Design review of a minibinder against a Desulfatibacillum tetratricopeptide repeat protein

Target sequence: MFKKFKEKFGAPKADKSMVWKESNQELVDLIKNRKAEEALDVGQKLVDFVDRKFPKDAPEKATTYNNVGMALLLNSDFSLAEECFREALAMRIRIFGEEHREVAVVYMNLAQMYKVRAQQILSKFHEKTTA

Starting binder sequence: MDDEDYDFSLSGDGKTLYLIITDLDTGAQQLLQLSGNPDELEEAEEDIRSLKEDGYSDEFLEEVITALKKYYKS

Folding the sequences together gives this model.
């Protein structure tokens, strides 16, 4: 069976990198459409997959944690989002070094998350007296 | 060319507006919060144009700004 599929398509279909790419694309699309609850469900399954199938410090794992952090941010789960972004950050620093564009992207996402959280806190104080 | 292209979306929840950029090579996403108030279009354009410093092309950023203007009309 695998031999026949390889001959037809020229490459194995069950490659973990290809499975990751398809699943990450699903997560990406849900985040783009602000489907936070669906994104978290897909994201949790993808975290479980990369944790089992990829090395400790794989680029795919770091991207997964970054994107799950994005989904958590959209769901206002700021503490968990921070944990995911920091995990992605630590992985990307170990993979690429501290001075790399992919490391900067995670720092920028952390900065945006903190800004969103601060604005949410401040808006609660400003609206507190209207009721 | 190339796999190093970017894709984007604008996502609002009635209070906030997010620009979400996806790196099509790595699959990683980056977030920028924009003003959700259509009256603040100039501020949102300035925030988008500042992404030039992050390495995004003028051509890509103009596409984002065009999409932002359409979003504010809807």
């Amino acid at each position: 069976m695998f031999k026949k599929f390889k001959e037809k398509f020229g490459a194995p279909k069950a490659d973990k990198s290809m499975v990751w790419k398809e699943s990450n694309q699903e997560l990406v699309d849900l985040i783009k459409n602000r489907k936070a609850e669906e994104a978290l469900d897909v994201g949790q399954k993808l975290v479980d997959f990369v944790d089992r199938k990829f090395p400790k410090d794989a680029p795919e794992k770091a991207t997964t944690y970054n994107n799950v952090g994005m989904a958590l941010l959209l769901n206002s789960d700021f503490s968990l989002a921070e944990e995911c972004f920091r995990e992605a950050l630590a992985m990307r620093i170990r993979i690429f070094g501290e001075e790399h564009r992919e490391v900067a992207v995670v720092y920028m996402n952390l900065a945006q998350m903190y800004k969103v959280r601060a604005q949410q806190i401040l808006s609660k104080f400003h609206e507190k007296t209207t009721a | 060319m190339d796999d190093e292209d970017y894709d984007f979306s604008l996502s609002g929840d009635g209070k906030t507006l997010y620009l979400i950029i996806t790196d099509l090579d790595t699959g990683a996403q980056q977030l920028l919060q924009l003003s959700g108030n259509p009256d603040e279009l100039e501020e949102a354009e300035e925030d988008i144009r500042s992404l030039k410093e992050d390495g995004y092309s003028d051509e890509f950023l103009e596409e984002v700004i065009t999409a932002l203007k359409k979003y504010y009309k809807s």

The target is a tetratricopeptide repeat protein from Desulfatibacillum, possibly one domain of it, and the site is almost entirely helical. Target residues V28, I31, M70, L73 and L74 offer nonpolar surface, N24, N66, N67, N109 and Q112 offer hydrogen bonds, and K32, R34, R92 and R101 bring positive charge.

The 74-residue binder starts with the backbone of its third strand hydrogen bonded to those asparagines and the glutamine, through positions 27, 29, 31 and 33. Its first two strands meet the target around K32 and R34, and D54 in its first helix reaches target R101 and M108. All structures and outcomes here are computer predictions, and none has been measured. Each trial mutates the parent sequence, meaning the best design so far.

Trial 1 makes Y6F/A28T/Q29L, and predicted affinity increases. On the third strand, binder L29 gives up the glutamine's hydrogen bond to the target V28 backbone, but keeps its own backbone bonds and its packing against target V28, I31, N67 and M70. Leucine plausibly suits this largely nonpolar patch. Binder T28 gains a hydrogen bond to target R92, while F6 has no stable contact. Elsewhere, binder D5 gains a salt bridge to target K32, and S11 loses its hold on target R34. No single mutation can take the credit, and all three enter the parent sequence.

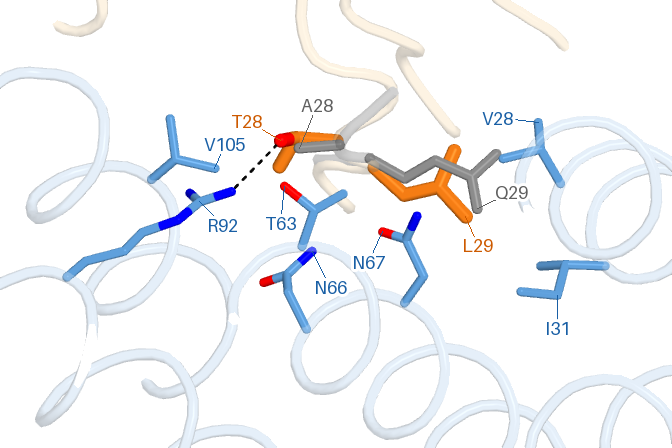
Q29L and A28T near target V28, I31, N67 and R92, with old side chains gray, new ones orange and target residues blue. Throughout, dashed lines are the polar contacts of just the one model drawn; the discussion ignores those that don't recur across predictions.

Trial 2, D5S/L29F, ranks far worse than the parent sequence. No reliable bound arrangement emerges, so only the old contacts offer clues. Serine cannot keep the salt bridge to target K32, and phenylalanine may be too bulky for the space leucine fills.

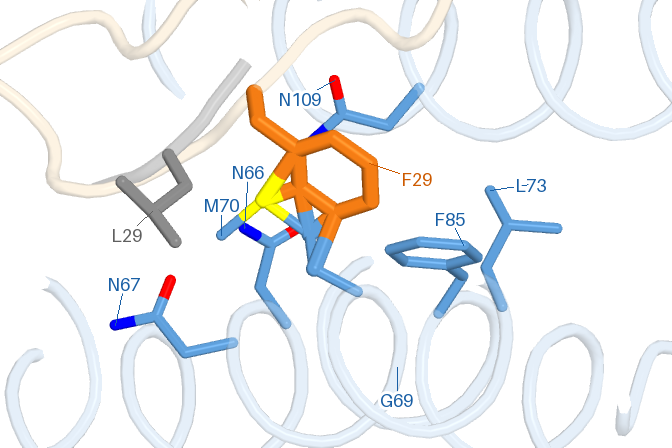
L29F with target N66, N67, M70, L73 and N109.

With L10E/Y18F/L29P in trial 3, computed binding drops sharply, and the binder cannot be placed with confidence. Proline lacks an amide hydrogen and distorts strands, so it probably disrupts the backbone bonds from position 29 to target N66, N67 and N109. The other mutations, at positions touching target R34 and L74, may contribute.

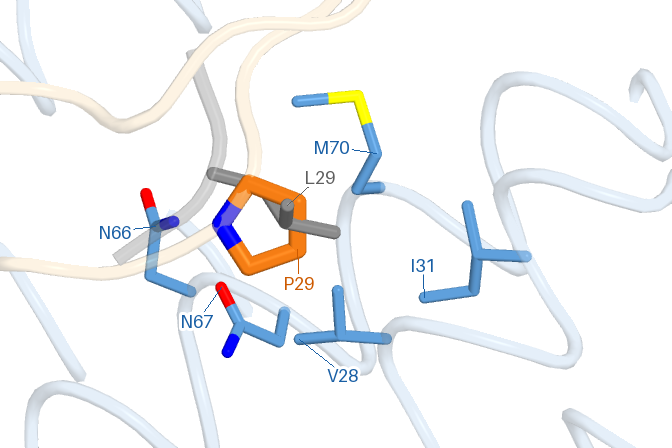
L29P overlaid on the parent's pose, with target V28, I31, N66, N67 and M70.

Trial 4 introduces G27E/Q30L/Q33F, which the calculation strongly disfavors. The contacts do not readily explain this: binder E27 gains a salt bridge to target K21, L30 adds target M108, and F33 adds target L73. However, the backbone bond from position 27 to target N24 gives way to a side-chain bond, so glycine may permit a geometry that glutamate cannot.

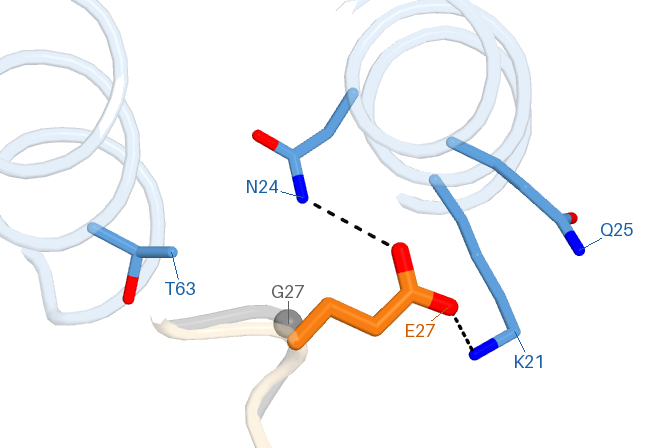
G27E with target K21, N24, Q25 and T63.

In trial 5, L10V/L29S lowers predicted affinity. Binder S29 keeps the backbone hydrogen bonds but loses the packing against target V28, I31, N67 and M70, which suggests that filling this patch matters in its own right. Binder position 10 also loses its backbone bond to target R34, and D5 its salt bridge.

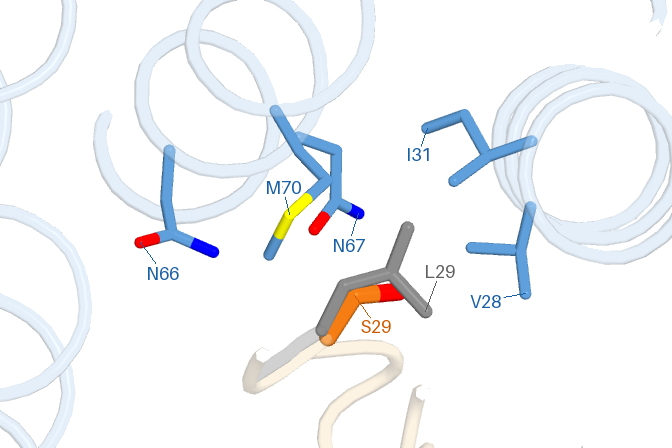
L29S with target V28, I31, N67 and M70.

Trial 6 combines L29F/L32Q and ranks far worse. Binder F29 keeps the backbone bonds, but its ring rests against target K32 in place of N67, and the binder loses both the D5 salt bridge and Q30's contact with target V105. Binder position 32 only grazes target Q112 before and after, so the bulky ring is the likelier cause.

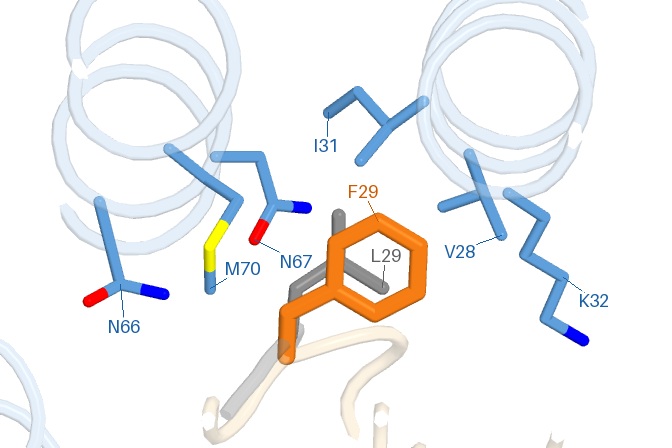
L29F with target V28, I31, K32 and M70.

S9W/L31F/D54L, in trial 7, leaves computed binding about level. Binder F31 retains target M70 and L73 and extends its packing to N109, Q112 and M113. Binder W9 reaches target L74 as Y18 loses it, and L54 adds target A104. A larger nonpolar residue seems tolerated at position 31, but the added contacts bring no net gain and the parent sequence stays.

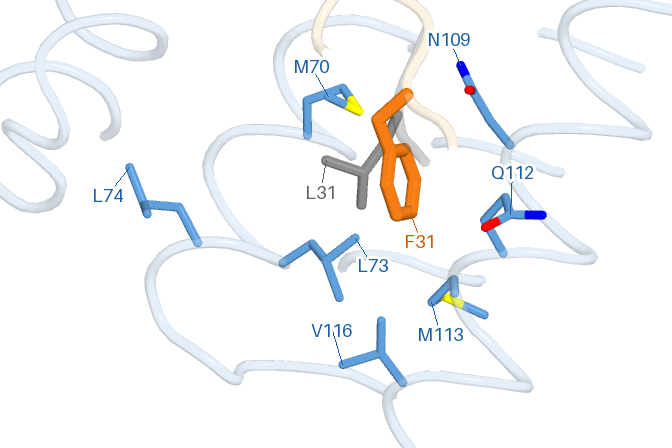
L31F with target M70, L73, N109, Q112 and M113.

Trial 8, D7H/L31K, is expected to hurt badly, and it yields no dependable model of the complex. Lysine would put a charge where binder L31 lies against nonpolar target M70 and L73. Histidine also removes a first-strand negative charge beside target K32.

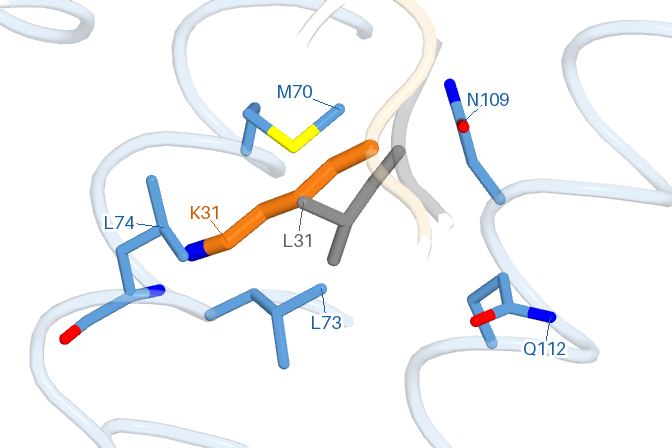
L31K overlaid on the parent's pose, with target M70, L73 and L74.

Trial 9 makes K15E/L31K, and predicted affinity again falls steeply, with no trustworthy placement. Binder K15 is a loop residue with no stable target contact. That strengthens the inference that the cost comes from burying lysine at position 31.

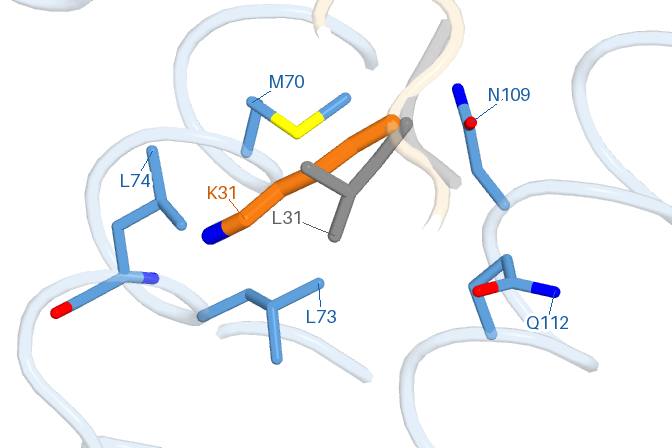
L31K laid onto the parent's pose, with target M70, L73, N109 and Q112.

In trial 10, Y18F/T22S/G27E ranks far worse. On the second strand, binder F18 keeps target L74 and adds V116, while S22 gains a hydrogen bond to target K32. Neither looks harmful. As in trial 4, binder E27 loses the backbone bond to target N24, which points to the glycine without isolating it.

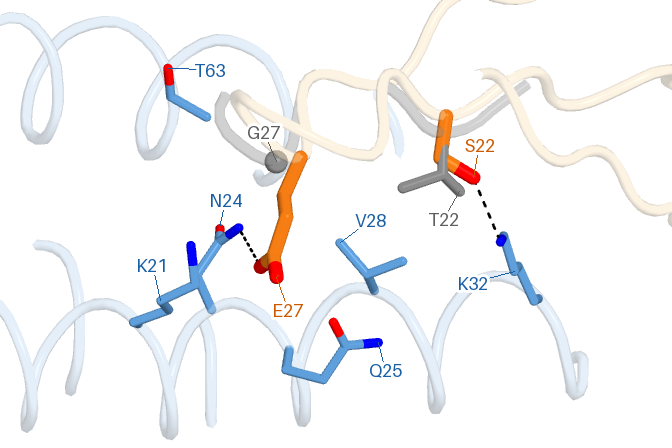
G27E and T22S with target K21, N24, V28 and K32.

Trial 11 brings S11E/D23H/L29W, and computed binding goes far down. The bound arrangement is uncertain. Removing binder D23 might ease repulsion from target E102, and S11 only brushes target R34, so tryptophan crowding the leucine's patch is the most plausible cause, consistent with the phenylalanine variants.

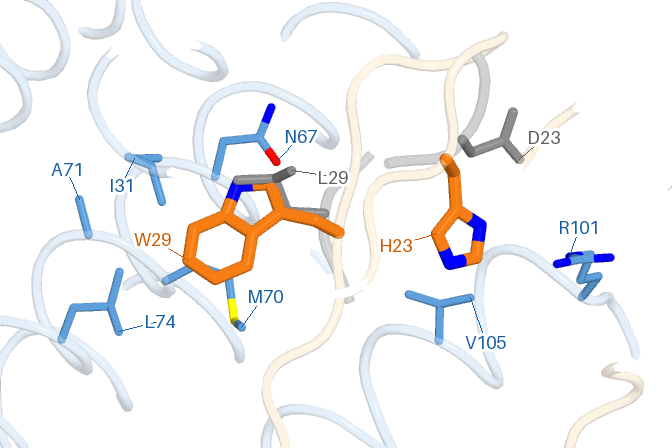
L29W and D23H with target I31, N67, M70, R101 and V105.

T28P/Q30E/D47E is heavily disfavored by the calculation in trial 12, and no convincing complex results. Proline removes binder T28's hydrogen bond to target R92 and may distort the third strand. Glutamate at position 30 would bring charge against target V105, while binder D47, in the first helix, has no stable contact to lose.

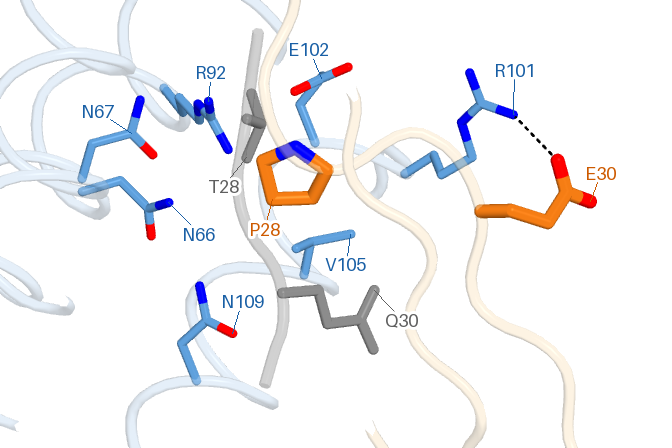
T28P and Q30E with target N66, R92, E102 and V105.

Trial 13 tests D23Y/L32T, and predicted affinity decreases. Binder Y23 replaces a like-charge approach to target E102 with packing against R101 and V105, and binder position 32 still hardly meets the target. Apart from the loss of the binder's D5 salt bridge, the contacts offer little explanation.

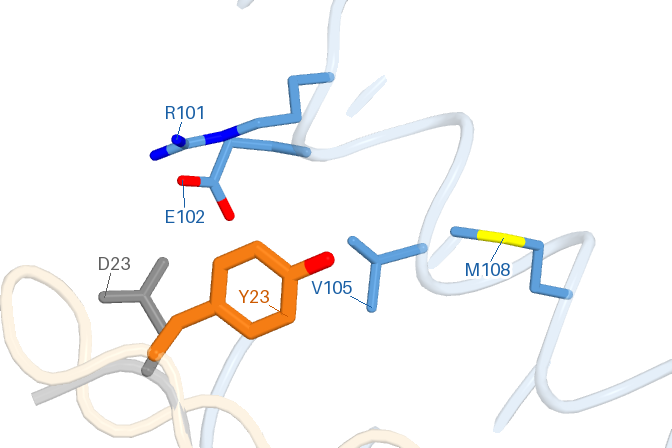
D23Y with target R101, E102, V105 and M108.

Trial 14, S9K/L32Q/D54S, ranks about the same and is not carried forward. Binder K9 adds packing against target L74 but puts a positive charge near R34, and S54 largely withdraws from target M108. These effects may offset one another. L32Q appears tolerable here, which supports attributing the result of trial 6 to L29F.

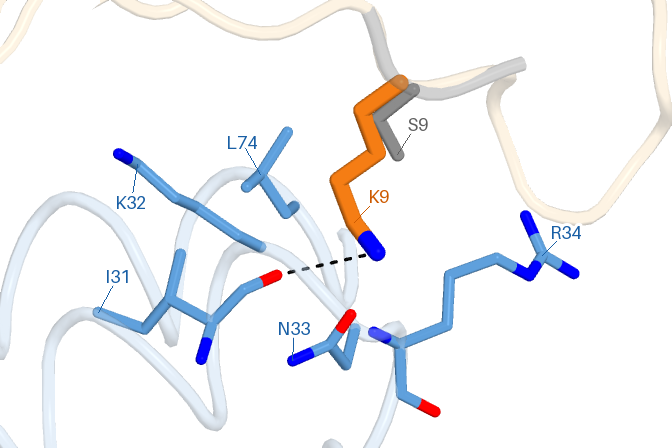
S9K with target K32, R34 and L74.

With D5S/T22S/L31R, trial 15 sends computed binding sharply down and leaves the binder's position unresolved. Arginine, like lysine, is probably a poor partner for target M70 and L73. Removing binder D5, and with it the salt bridge to target K32, may add to the cost.

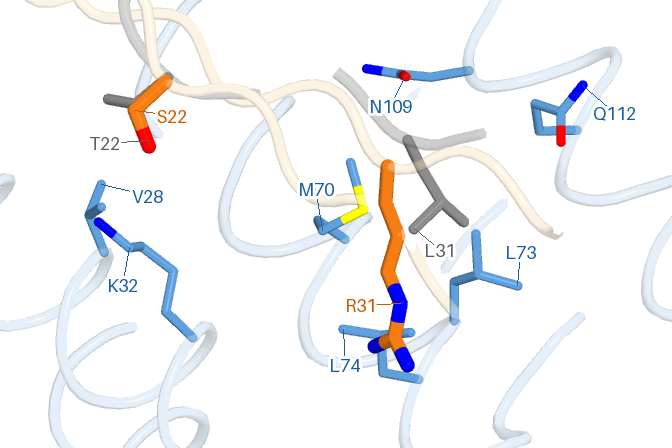
L31R and T22S overlaid on the parent's pose, with target V28, K32, M70 and L73.

Trial 16 makes Y18W/Q33V and ranks better. Where the tyrosine lies against target L74 alone, binder W18 spans target R34, L73 and L74. Binder V33 keeps its backbone bond to target Q112, adds one to K115, and packs against both as well as V116. The broad indole and the strand-favoring valine plausibly fit these surfaces more closely, though their effects cannot be separated. Binder S9 gains a backbone bond to target R34, while L31 loses target L73. Both mutations join the parent sequence.

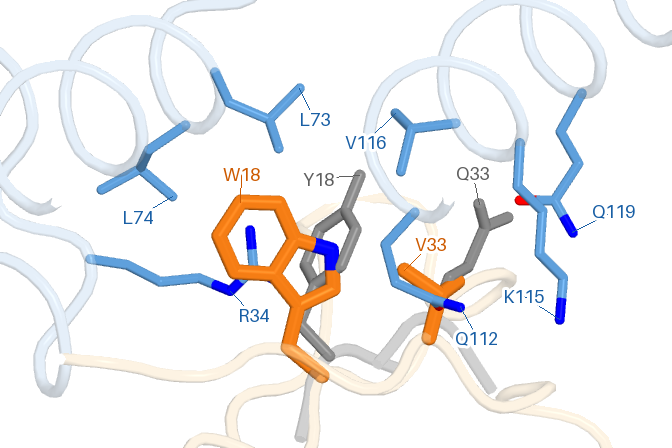
Q33V and Y18W with target R34, L73, L74, Q112, K115 and V116.

In trial 17, S11L/L31E/D54N greatly decreases predicted affinity relative to the new parent sequence. No reliable pose is found. Binder L31 now lies against target M70 and Q112, and burying a carboxylate there is probably costly, so charge of either sign looks unsuitable. The loop and helix mutations may also contribute.

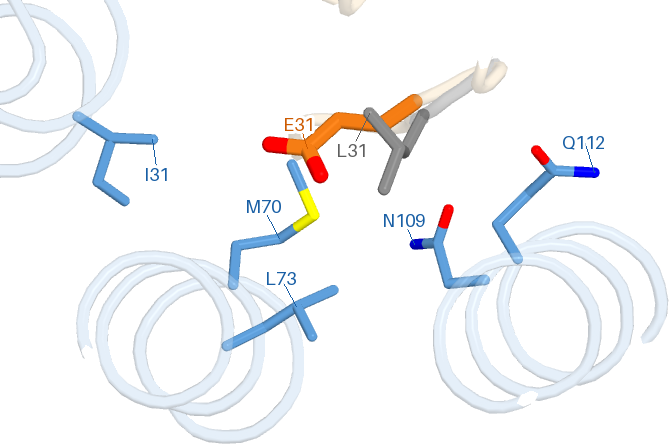
L31E overlaid on the parent's pose, with target M70, L73, N109 and Q112.

Trial 18, S9R/L10M, is expected to hurt. In the parent sequence, binder S9 and the backbone of L10 both hydrogen bond to target R34. Those bonds disappear, and binder R9 sets its positive charge beside that arginine, although it gains target L74. Since lysine at position 9 appears tolerated in trial 14, the lost bonds may matter more than charge alone.

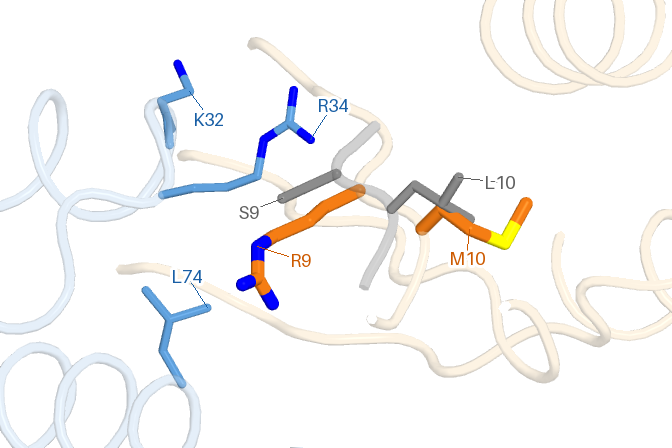
S9R and L10M with target K32, R34 and L74.

Trial 19 introduces W18Q/T28L/V33Q, and computed binding goes down. Binder Q18 hydrogen bonds to target R34 but gives up the tryptophan's packing. Binder Q33 bonds to target Q119 but loses the valine's packing and the backbone bond to K115. Binder L28 trades its hydrogen bond to target R92 for packing against N66, R92, E102 and V105, and the binder's D5 salt bridge is lost. The result fits a preference for nonpolar residues at 18 and 33, but leaves position 28 unsettled.

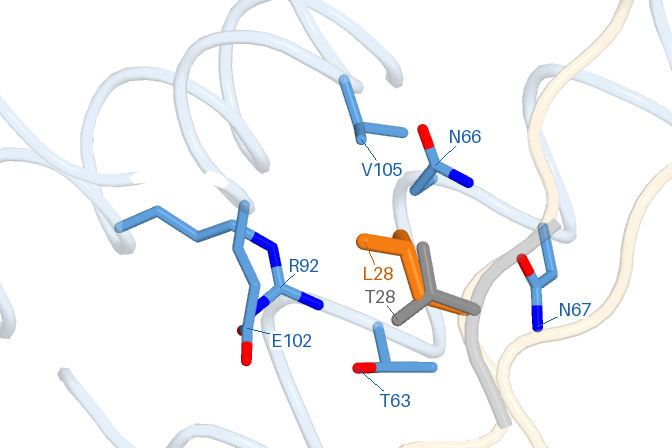
T28L with target N66, R92, E102 and V105.

The best design overall comes from trial 16. It carries Y6F/Y18W/A28T/Q29L/Q33V, ranks far better than the start, and has a confidently predicted interface.

Final binder sequence: MDDEDFDFSLSGDGKTLWLIITDLDTGTLQLLVLSGNPDELEEAEEDIRSLKEDGYSDEFLEEVITALKKYYKS

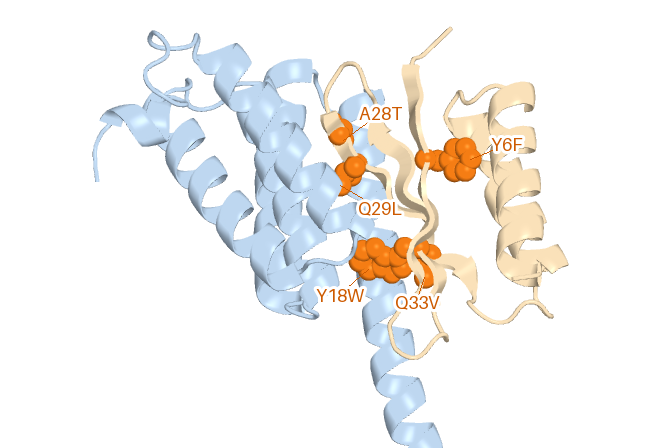
The whole final complex, with the target pale blue, the binder pale orange and side chains that differ from the start as orange spheres.

The predictions favor a binder whose third strand offers its backbone to target N24, N66, N67, N109, Q112 and K115. Along that strand they favor glycine at 27, a medium-sized aliphatic residue such as leucine at 29 against target V28, I31 and M70, and a nonpolar residue at 31, either leucine or apparently phenylalanine. The favored combinations also include threonine at 28 bonding to target R92, valine at 33 against target K115 and V116, and tryptophan at 18 over target R34, L73 and L74. On the binder's first strand, acidic residues at 5 and 7 complement target K32, while S9 and the L10 backbone engage target R34.

The calculation disfavors designs with proline at binder position 28 or 29, an aromatic ring or serine at 29, a charge at 31, or glutamate at 27. Because every trial changes several residues, these preferences are inferences, best supported at 29 and 31, where the patterns recur with different accompanying mutations.